A nanobody against an XRE-family helix-turn-helix domain

The target was the XRE-family helix-turn-helix domain of a DNA-binding transcriptional regulator from Tissierellia.

Target sequence: MEKIKLGQTIKKYRIKKGITIRELSQTTSISTGFIGDIEANRSRPSYENLVKLVQALDIPIEDIFTTNK

Starting nanobody (VHH, 123 residues): EVQLVESGGGVVQPGRSLRLSCAASGFTISDDAMHWVRQAPGKGLEWIGNIDDGGNTHYNPSLKSLVTISRDDSTNTLYLQMNSLRAEDTAIYYCARLAPSPDPSDGSYELSWGKGTLVTVSS

All structures were generated by modelling, and all outcomes were predicted from them rather than measured. Residues are numbered sequentially along each chain, not by an antibody scheme.

In the starting design, CDR3 ran alongside the target's N-terminal strand, with Y109 and L111 pairing backbone to backbone with target I4 and E2. Binder L98 touched target I4, D106 formed a salt bridge with target K3, and P100 and S101 met target R44. Binder H35, V37, W47, L111 and W113 gathered around target F65, while A33 lay against target Y47. This design was the first running best, and each mutant was made from the running best of its time.

1. Given S108->T, the binder was predicted to bind about as well as before. The CDR3 serine had rested against target K5, and threonine, larger by a methyl group, also reached I4. The added contact brought no evident benefit, and serine stayed.

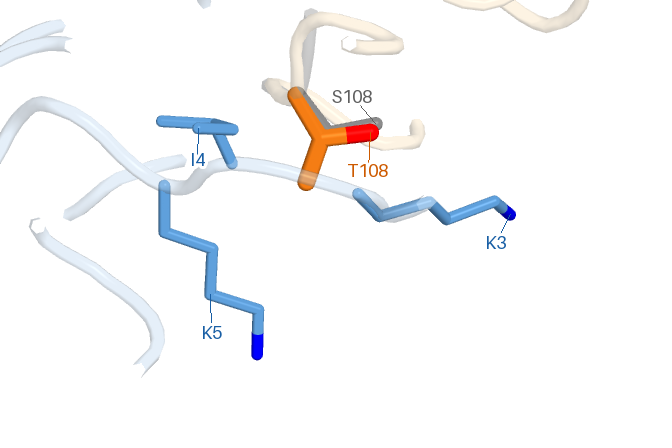
Binder S108->T, with the old side chain in gray, the new one in orange, and target K3, I4 and K5 in blue. The close-ups each come from a single predicted structure, whose polar contacts are dashed; the text goes by what most predictions agree on, which may be fewer bonds.

2. The mutant S101->W showed a large loss in predicted affinity. This CDR3 serine had made a backbone hydrogen bond to target R44, and with tryptophan the complex could not be modelled reliably. The loop may have lacked room for so large a ring. The mutation was dropped.

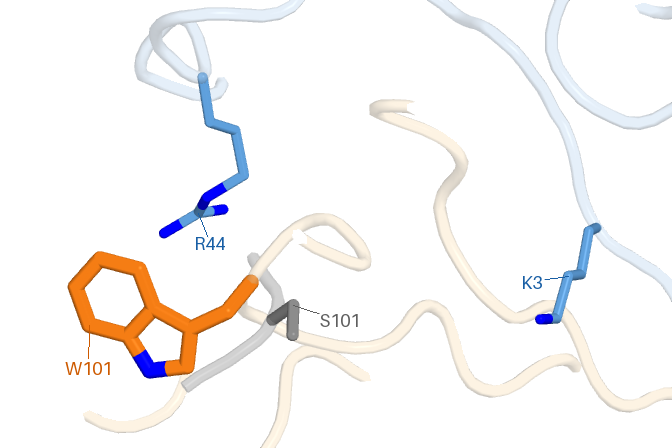
Binder S101->W beside target K3 and R44.

3. Applied to the running best, L98->V was predicted to disfavor binding. The CDR3 leucine had touched target I4, whereas the valine mutant had no dependable placement. A shorter side chain plausibly fell short of this hydrophobic surface, and the mutant was set aside.

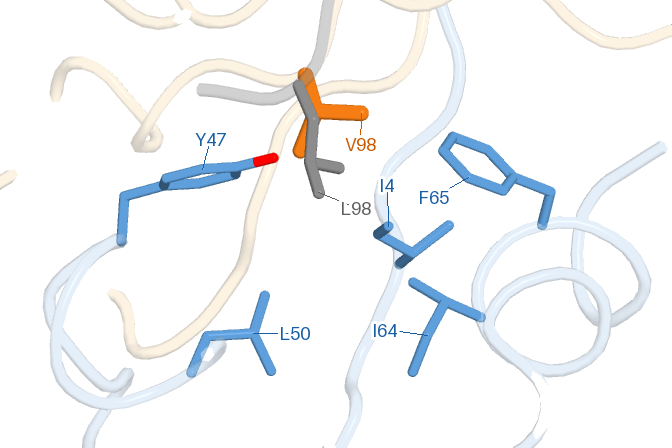
Binder L98->V with target I4, Y47, L50, I64 and F65.

4. For L98->F, the computed binding outlook was positive. Phenylalanine kept the contact with target I4 and extended to L50, I64 and F65 on the helices. Binder D106 also gained a backbone hydrogen bond to target R44, and Y109 a hydrogen bond to the backbone of target Y47. Taken with the valine result, this suggested a hydrophobic hollow that leucine had only partly filled. The mutant became the running best.

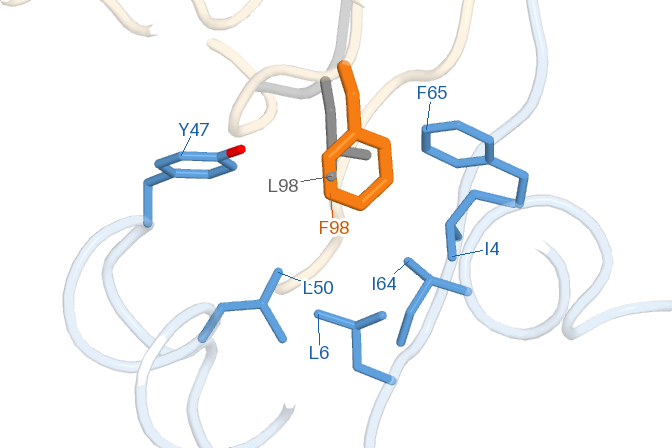
Binder L98->F among target I4, L6, Y47, L50, I64 and F65.

5. With S108->G and L111->I, the binder was expected to bind far worse. In CDR3, S108 had lain against target K3, while L111 had paired with target E2 and touched I4 and F65. The mutant's own contacts were uncertain. Glycine may have loosened the loop, or the branching of isoleucine may have fitted poorly, but the two effects could not be separated. Neither mutation was kept.

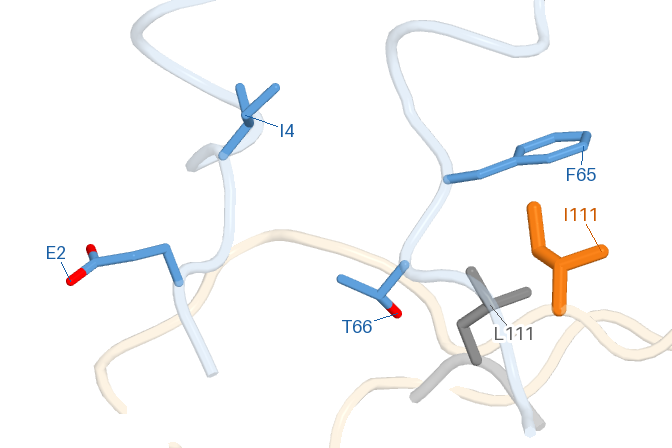
Binder L111->I near target E2, I4, F65 and T66.

6. The mutant N50->I showed a loss in computed affinity. The CDR2 asparagine had hydrogen-bonded to target Y47, which an isoleucine side chain cannot do, and I50 found no lasting partner. New contacts appeared, including binder H58 with target V51, but others went, including binder F98 with target L50. The polar bond seemed worth preserving, and asparagine stayed.

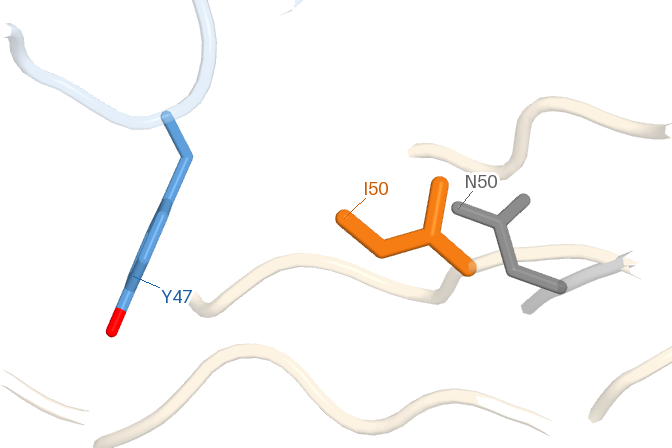
Binder N50->I beside target Y47.

7. Introduced into the running best, G107->Y was predicted to be neutral. The CDR3 glycine had only grazed target K5 and R44, whereas tyrosine lay along the target loop at R42, S43 and R44. Binder Y109 lost its hydrogen bond to the backbone of target Y47, perhaps offsetting the gain. Tyrosine was not adopted.

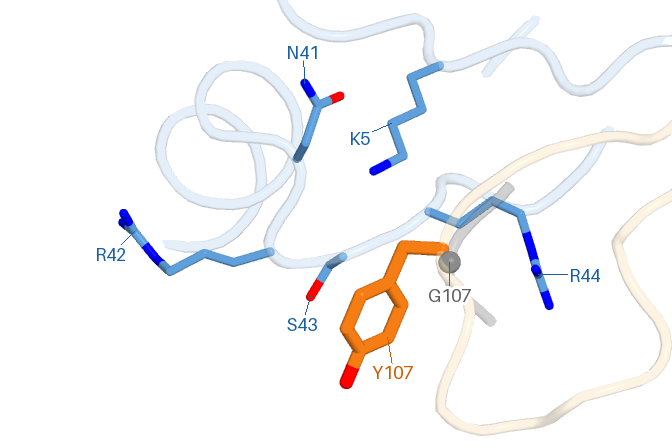
Binder G107->Y with target K5 and the loop from N41 to R44.

8. The modelled binding outlook for H35->I was negative. Both side chains at this CDR1 position touched target F65, and binder F98 gained contact with target Y47. However, hydrogen bonds from binder W47 to target E62 and from binder Y109 to target Y47 disappeared. Histidine may have helped to seat the surrounding interface, and it was retained.

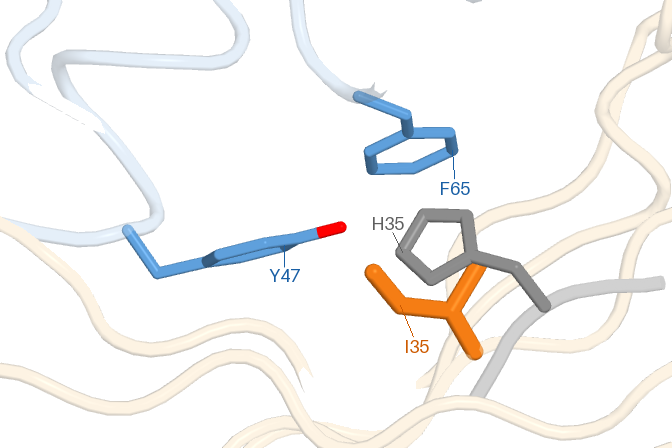
Binder H35->I with target Y47 and F65.

9. Given L111->Y, the binder was predicted to bind far worse. Leucine had combined backbone pairing to target E2 with packing against I4 and F65, and no trustworthy arrangement emerged for tyrosine. A longer ring with a polar tip probably suited this hydrophobic site poorly. Leucine stayed.

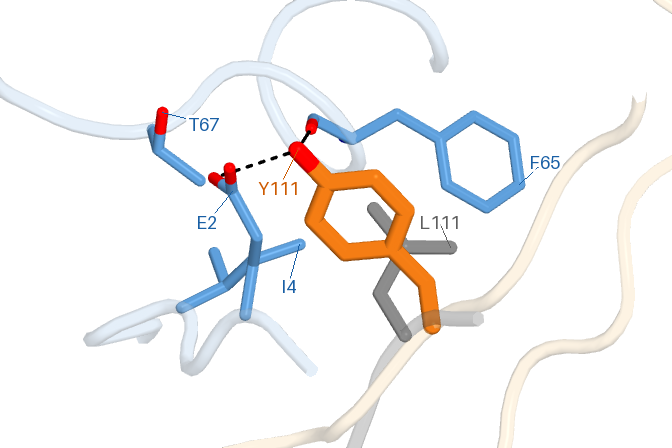
Binder L111->Y near target E2, I4, F65 and T67.

10. The mutant Y109->W showed essentially no change in predicted affinity. Tryptophan preserved the backbone pairing with target I4 and the contacts with L6, R44 and Y47. It exchanged hydrogen bonds to the backbone of target P45 and Y47 for packing against S46 and L50, while binder F98 lost touch with target I4. The trade appeared even, and tyrosine remained.

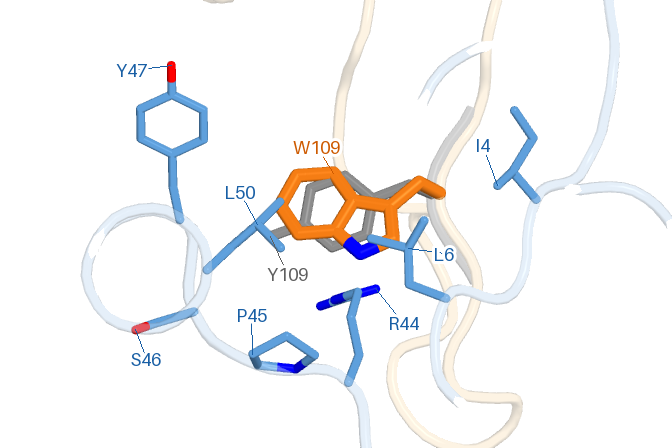
Binder Y109->W among target I4, L6, R44 to Y47, and L50.

11. Applied together, N56->T and G107->P were predicted to favor binding. Position 56 in CDR2 had no persistent target contact before or after. Proline settled against target N41 and S43, where glycine had only brushed K5 and R44, and binder D52 came to touch target Y47. Proline may have stiffened CDR3 in a useful shape, although neither mutation was tested alone. Both passed into the new running best.

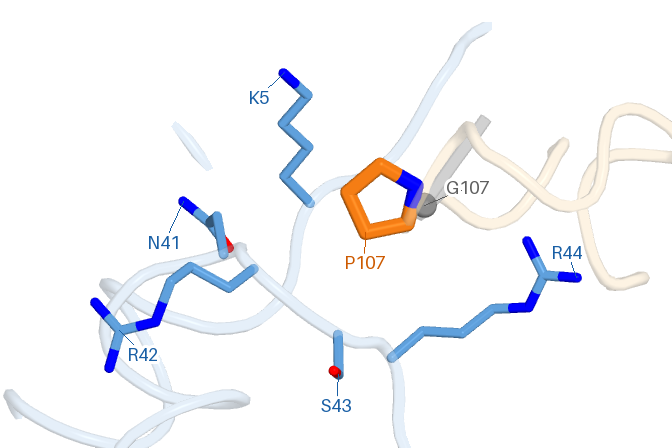
Binder G107->P with target K5, N41, R42, S43 and R44.

12. With P107->T and S112->D in CDR3, the binder was expected to bind about the same. Threonine retained the contacts with target N41 and S43, added R42, and hydrogen-bonded to the N41 backbone. Aspartate rested on target M1, which serine had scarcely reached. The new contacts may merely have repaid the loss of proline's rigidity, and the running best stood.

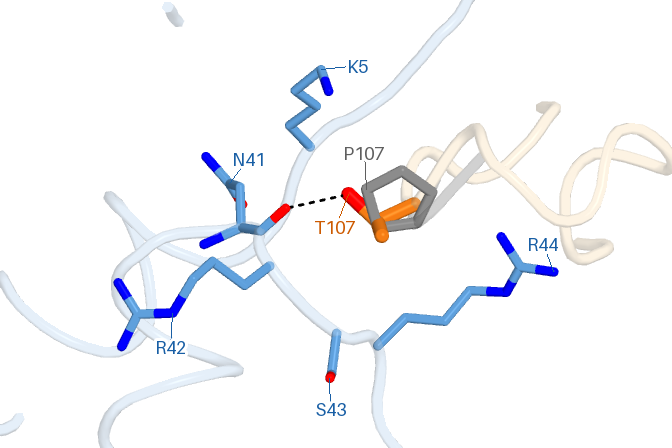
Binder P107->T beside target K5 and N41 to R44.

13. The mutant carrying F98->W and D106->A showed a large loss in computed affinity. F98 had sat among target I4, Y47, L50, I64 and F65, and D106 had bonded to target K3 and R44. The mutant could not be placed with confidence. Tryptophan may have overfilled the hollow, and alanine could form no salt bridge, so either might have been responsible. Both were discarded.

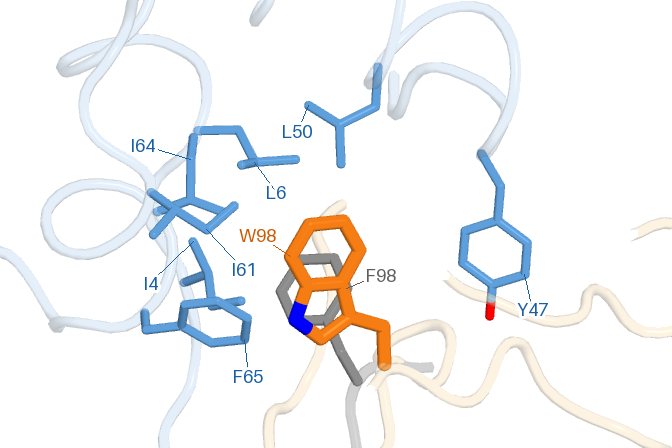
Binder F98->W among target I4, L6, Y47, L50, I61, I64 and F65.

14. In the running best, S108->D was modelled as neutral for binding. Serine had by then made a backbone hydrogen bond to target R44. Aspartate instead touched target K3 and I4 and formed a salt bridge with K5. Binder E110 also reached target K3, but binder W47 and D52 lost their packing against target F65 and Y47, respectively. Gains and losses apparently cancelled, and serine stayed.

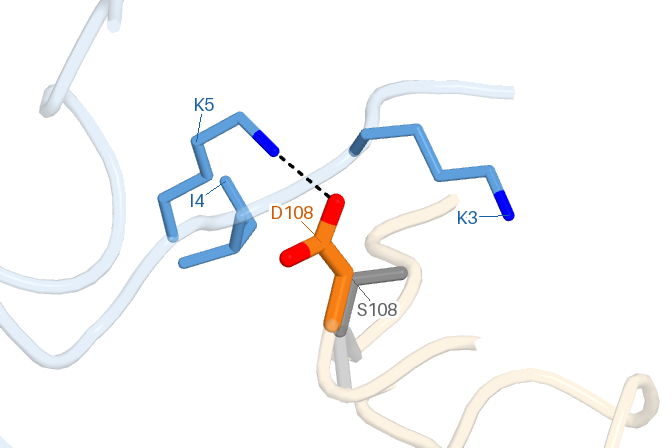
Binder S108->D beside target K3, I4 and K5.

15. For E110->K with L111->P, the predicted binding outlook was strongly negative. In CDR3, E110 had touched target M1, and L111 had engaged target E2, I4 and F65. The mutant gave no reliable complex. Proline lacks the amide hydrogen used in strand pairing, and lysine might have been repelled by target K3, though neither explanation was isolated. The pair was dropped.

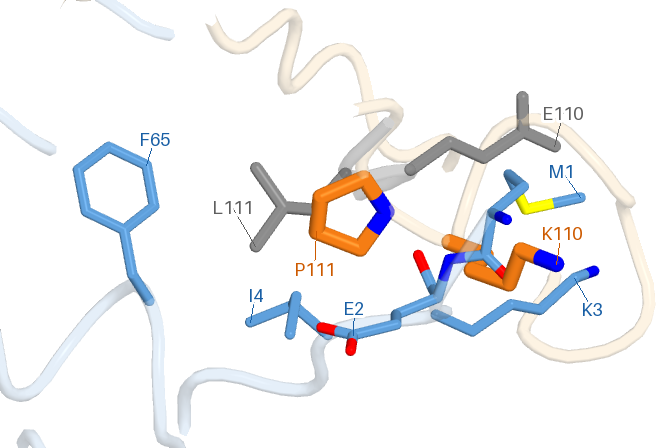
Binder E110->K and L111->P, laid onto the earlier design's pose, with target M1 to I4 and F65.

16. Given H35->W, the binder was predicted to bind far worse. Tryptophan still touched target F65, but binder W47 lost both its packing and its hydrogen bond with target E62, and binder N50 lost its bond to target Y47. As with isoleucine, replacing histidine seemed to unsettle the neighbors, here probably through added bulk. Histidine remained.

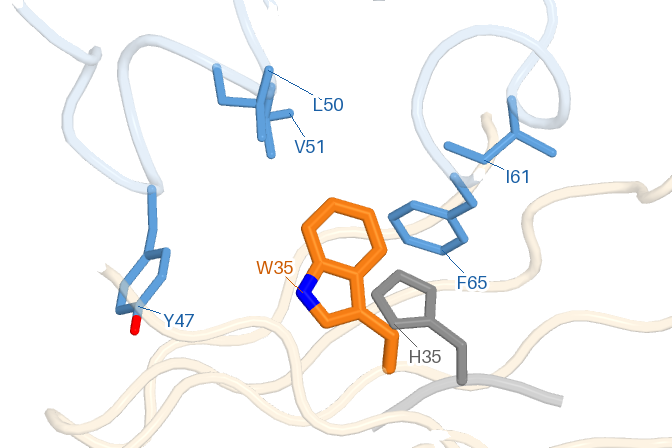
Binder H35->W among target Y47, L50, V51, I61 and F65.

17. The mutant D52->K showed a gain in predicted affinity. Both side chains at this CDR2 position lay against target Y47, and with lysine present, binder Y109 gained packing against target Y47 and L50. Lysine's long chain and positive charge may have suited the aromatic ring better than a short carboxylate did. The mutant became the running best.

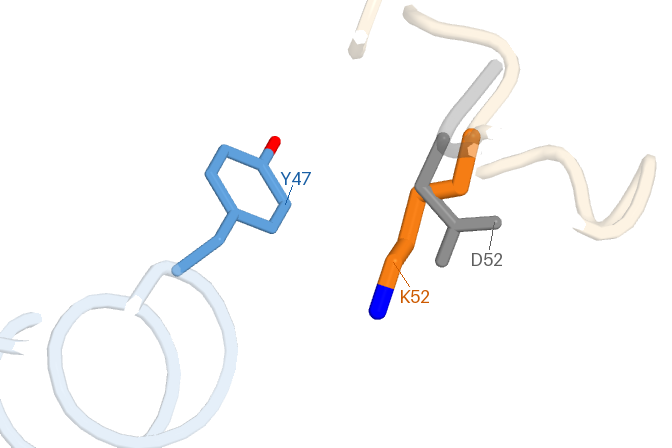
Binder D52->K beside target Y47.

18. Applied jointly, A33->M and Y109->W were predicted to disfavor binding. Methionine in CDR1 touched target Y47, as alanine had. Tryptophan kept tyrosine's packing and strand pairing but lost the hydrogen bonds to target P45 and Y47, and binder N50 also lost its bond to Y47. Since Y109->W had been neutral before, crowding by methionine was plausible, but the background had changed in between. Neither mutation was kept.

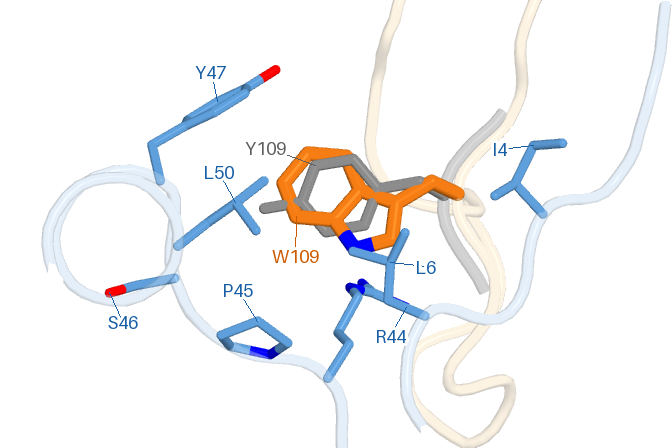
Binder Y109->W with target I4, L6, R44 to Y47, and L50.

19. The computed binding outlook for D106->R was strongly negative. The CDR3 aspartate had formed a salt bridge with target K3 and a backbone hydrogen bond to R44, while the arginine mutant's position on the target was unresolved. A long, positive side chain near two basic residues probably replaced attraction with repulsion. Aspartate was retained.

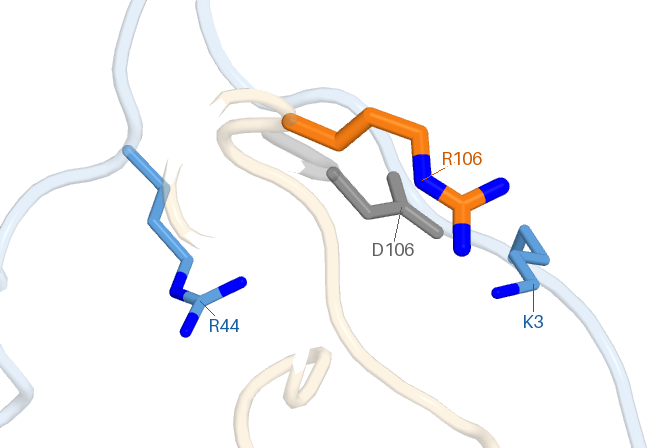
Binder D106->R, laid onto the earlier design's pose, with target K3 and R44.

The best design overall was mutant 17, which carried D52->K, N56->T, L98->F and G107->P. It was predicted to bind far better than the starting design, and its interface was modelled with confidence.

Final sequence: EVQLVESGGGVVQPGRSLRLSCAASGFTISDDAMHWVRQAPGKGLEWIGNIKDGGTTHYNPSLKSLVTISRDDSTNTLYLQMNSLRAEDTAIYYCARFAPSPDPSDPSYELSWGKGTLVTVSS

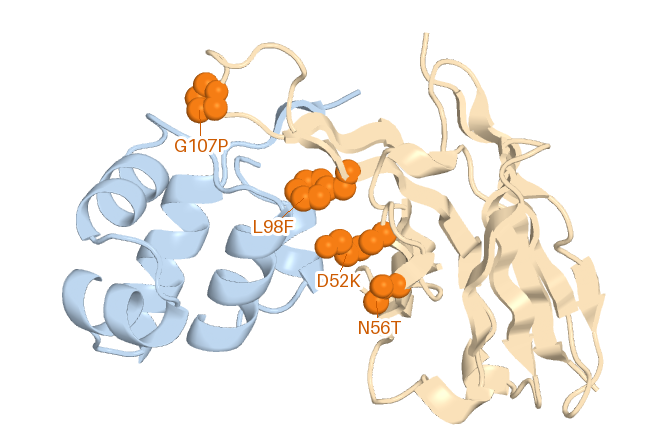
The final complex, with the target in pale blue, the binder in pale orange, and side chains that differ from the start as orange spheres.

The predictions favored a binder that filled the hydrophobic surface of target I4, L50, I64 and F65 with closely fitted side chains. Phenylalanine served best among those tried at binder position 98, as did leucine at 111 and histidine at 35, with framework V37, W47 and W113 completing the enclosure of F65. Along the target's strand, the favored design kept the backbone pairing of Y109 and L111 and an acidic residue at 106 facing target K3.

Around target Y47, the predictions preferred a hydrogen-bonding asparagine at binder position 50, lysine at 52, an aromatic ring at 109 and, less certainly, a small residue at 33. Proline at 107 was favored in company with threonine at 56, while position 108 accepted serine, threonine or aspartate alike. The predictions argued against bulk at 35, 101 or 111, a shorter side chain at 98, and a positive charge at 106. Extra contacts at 107, 108 and 112 were not in themselves enough to improve predicted binding.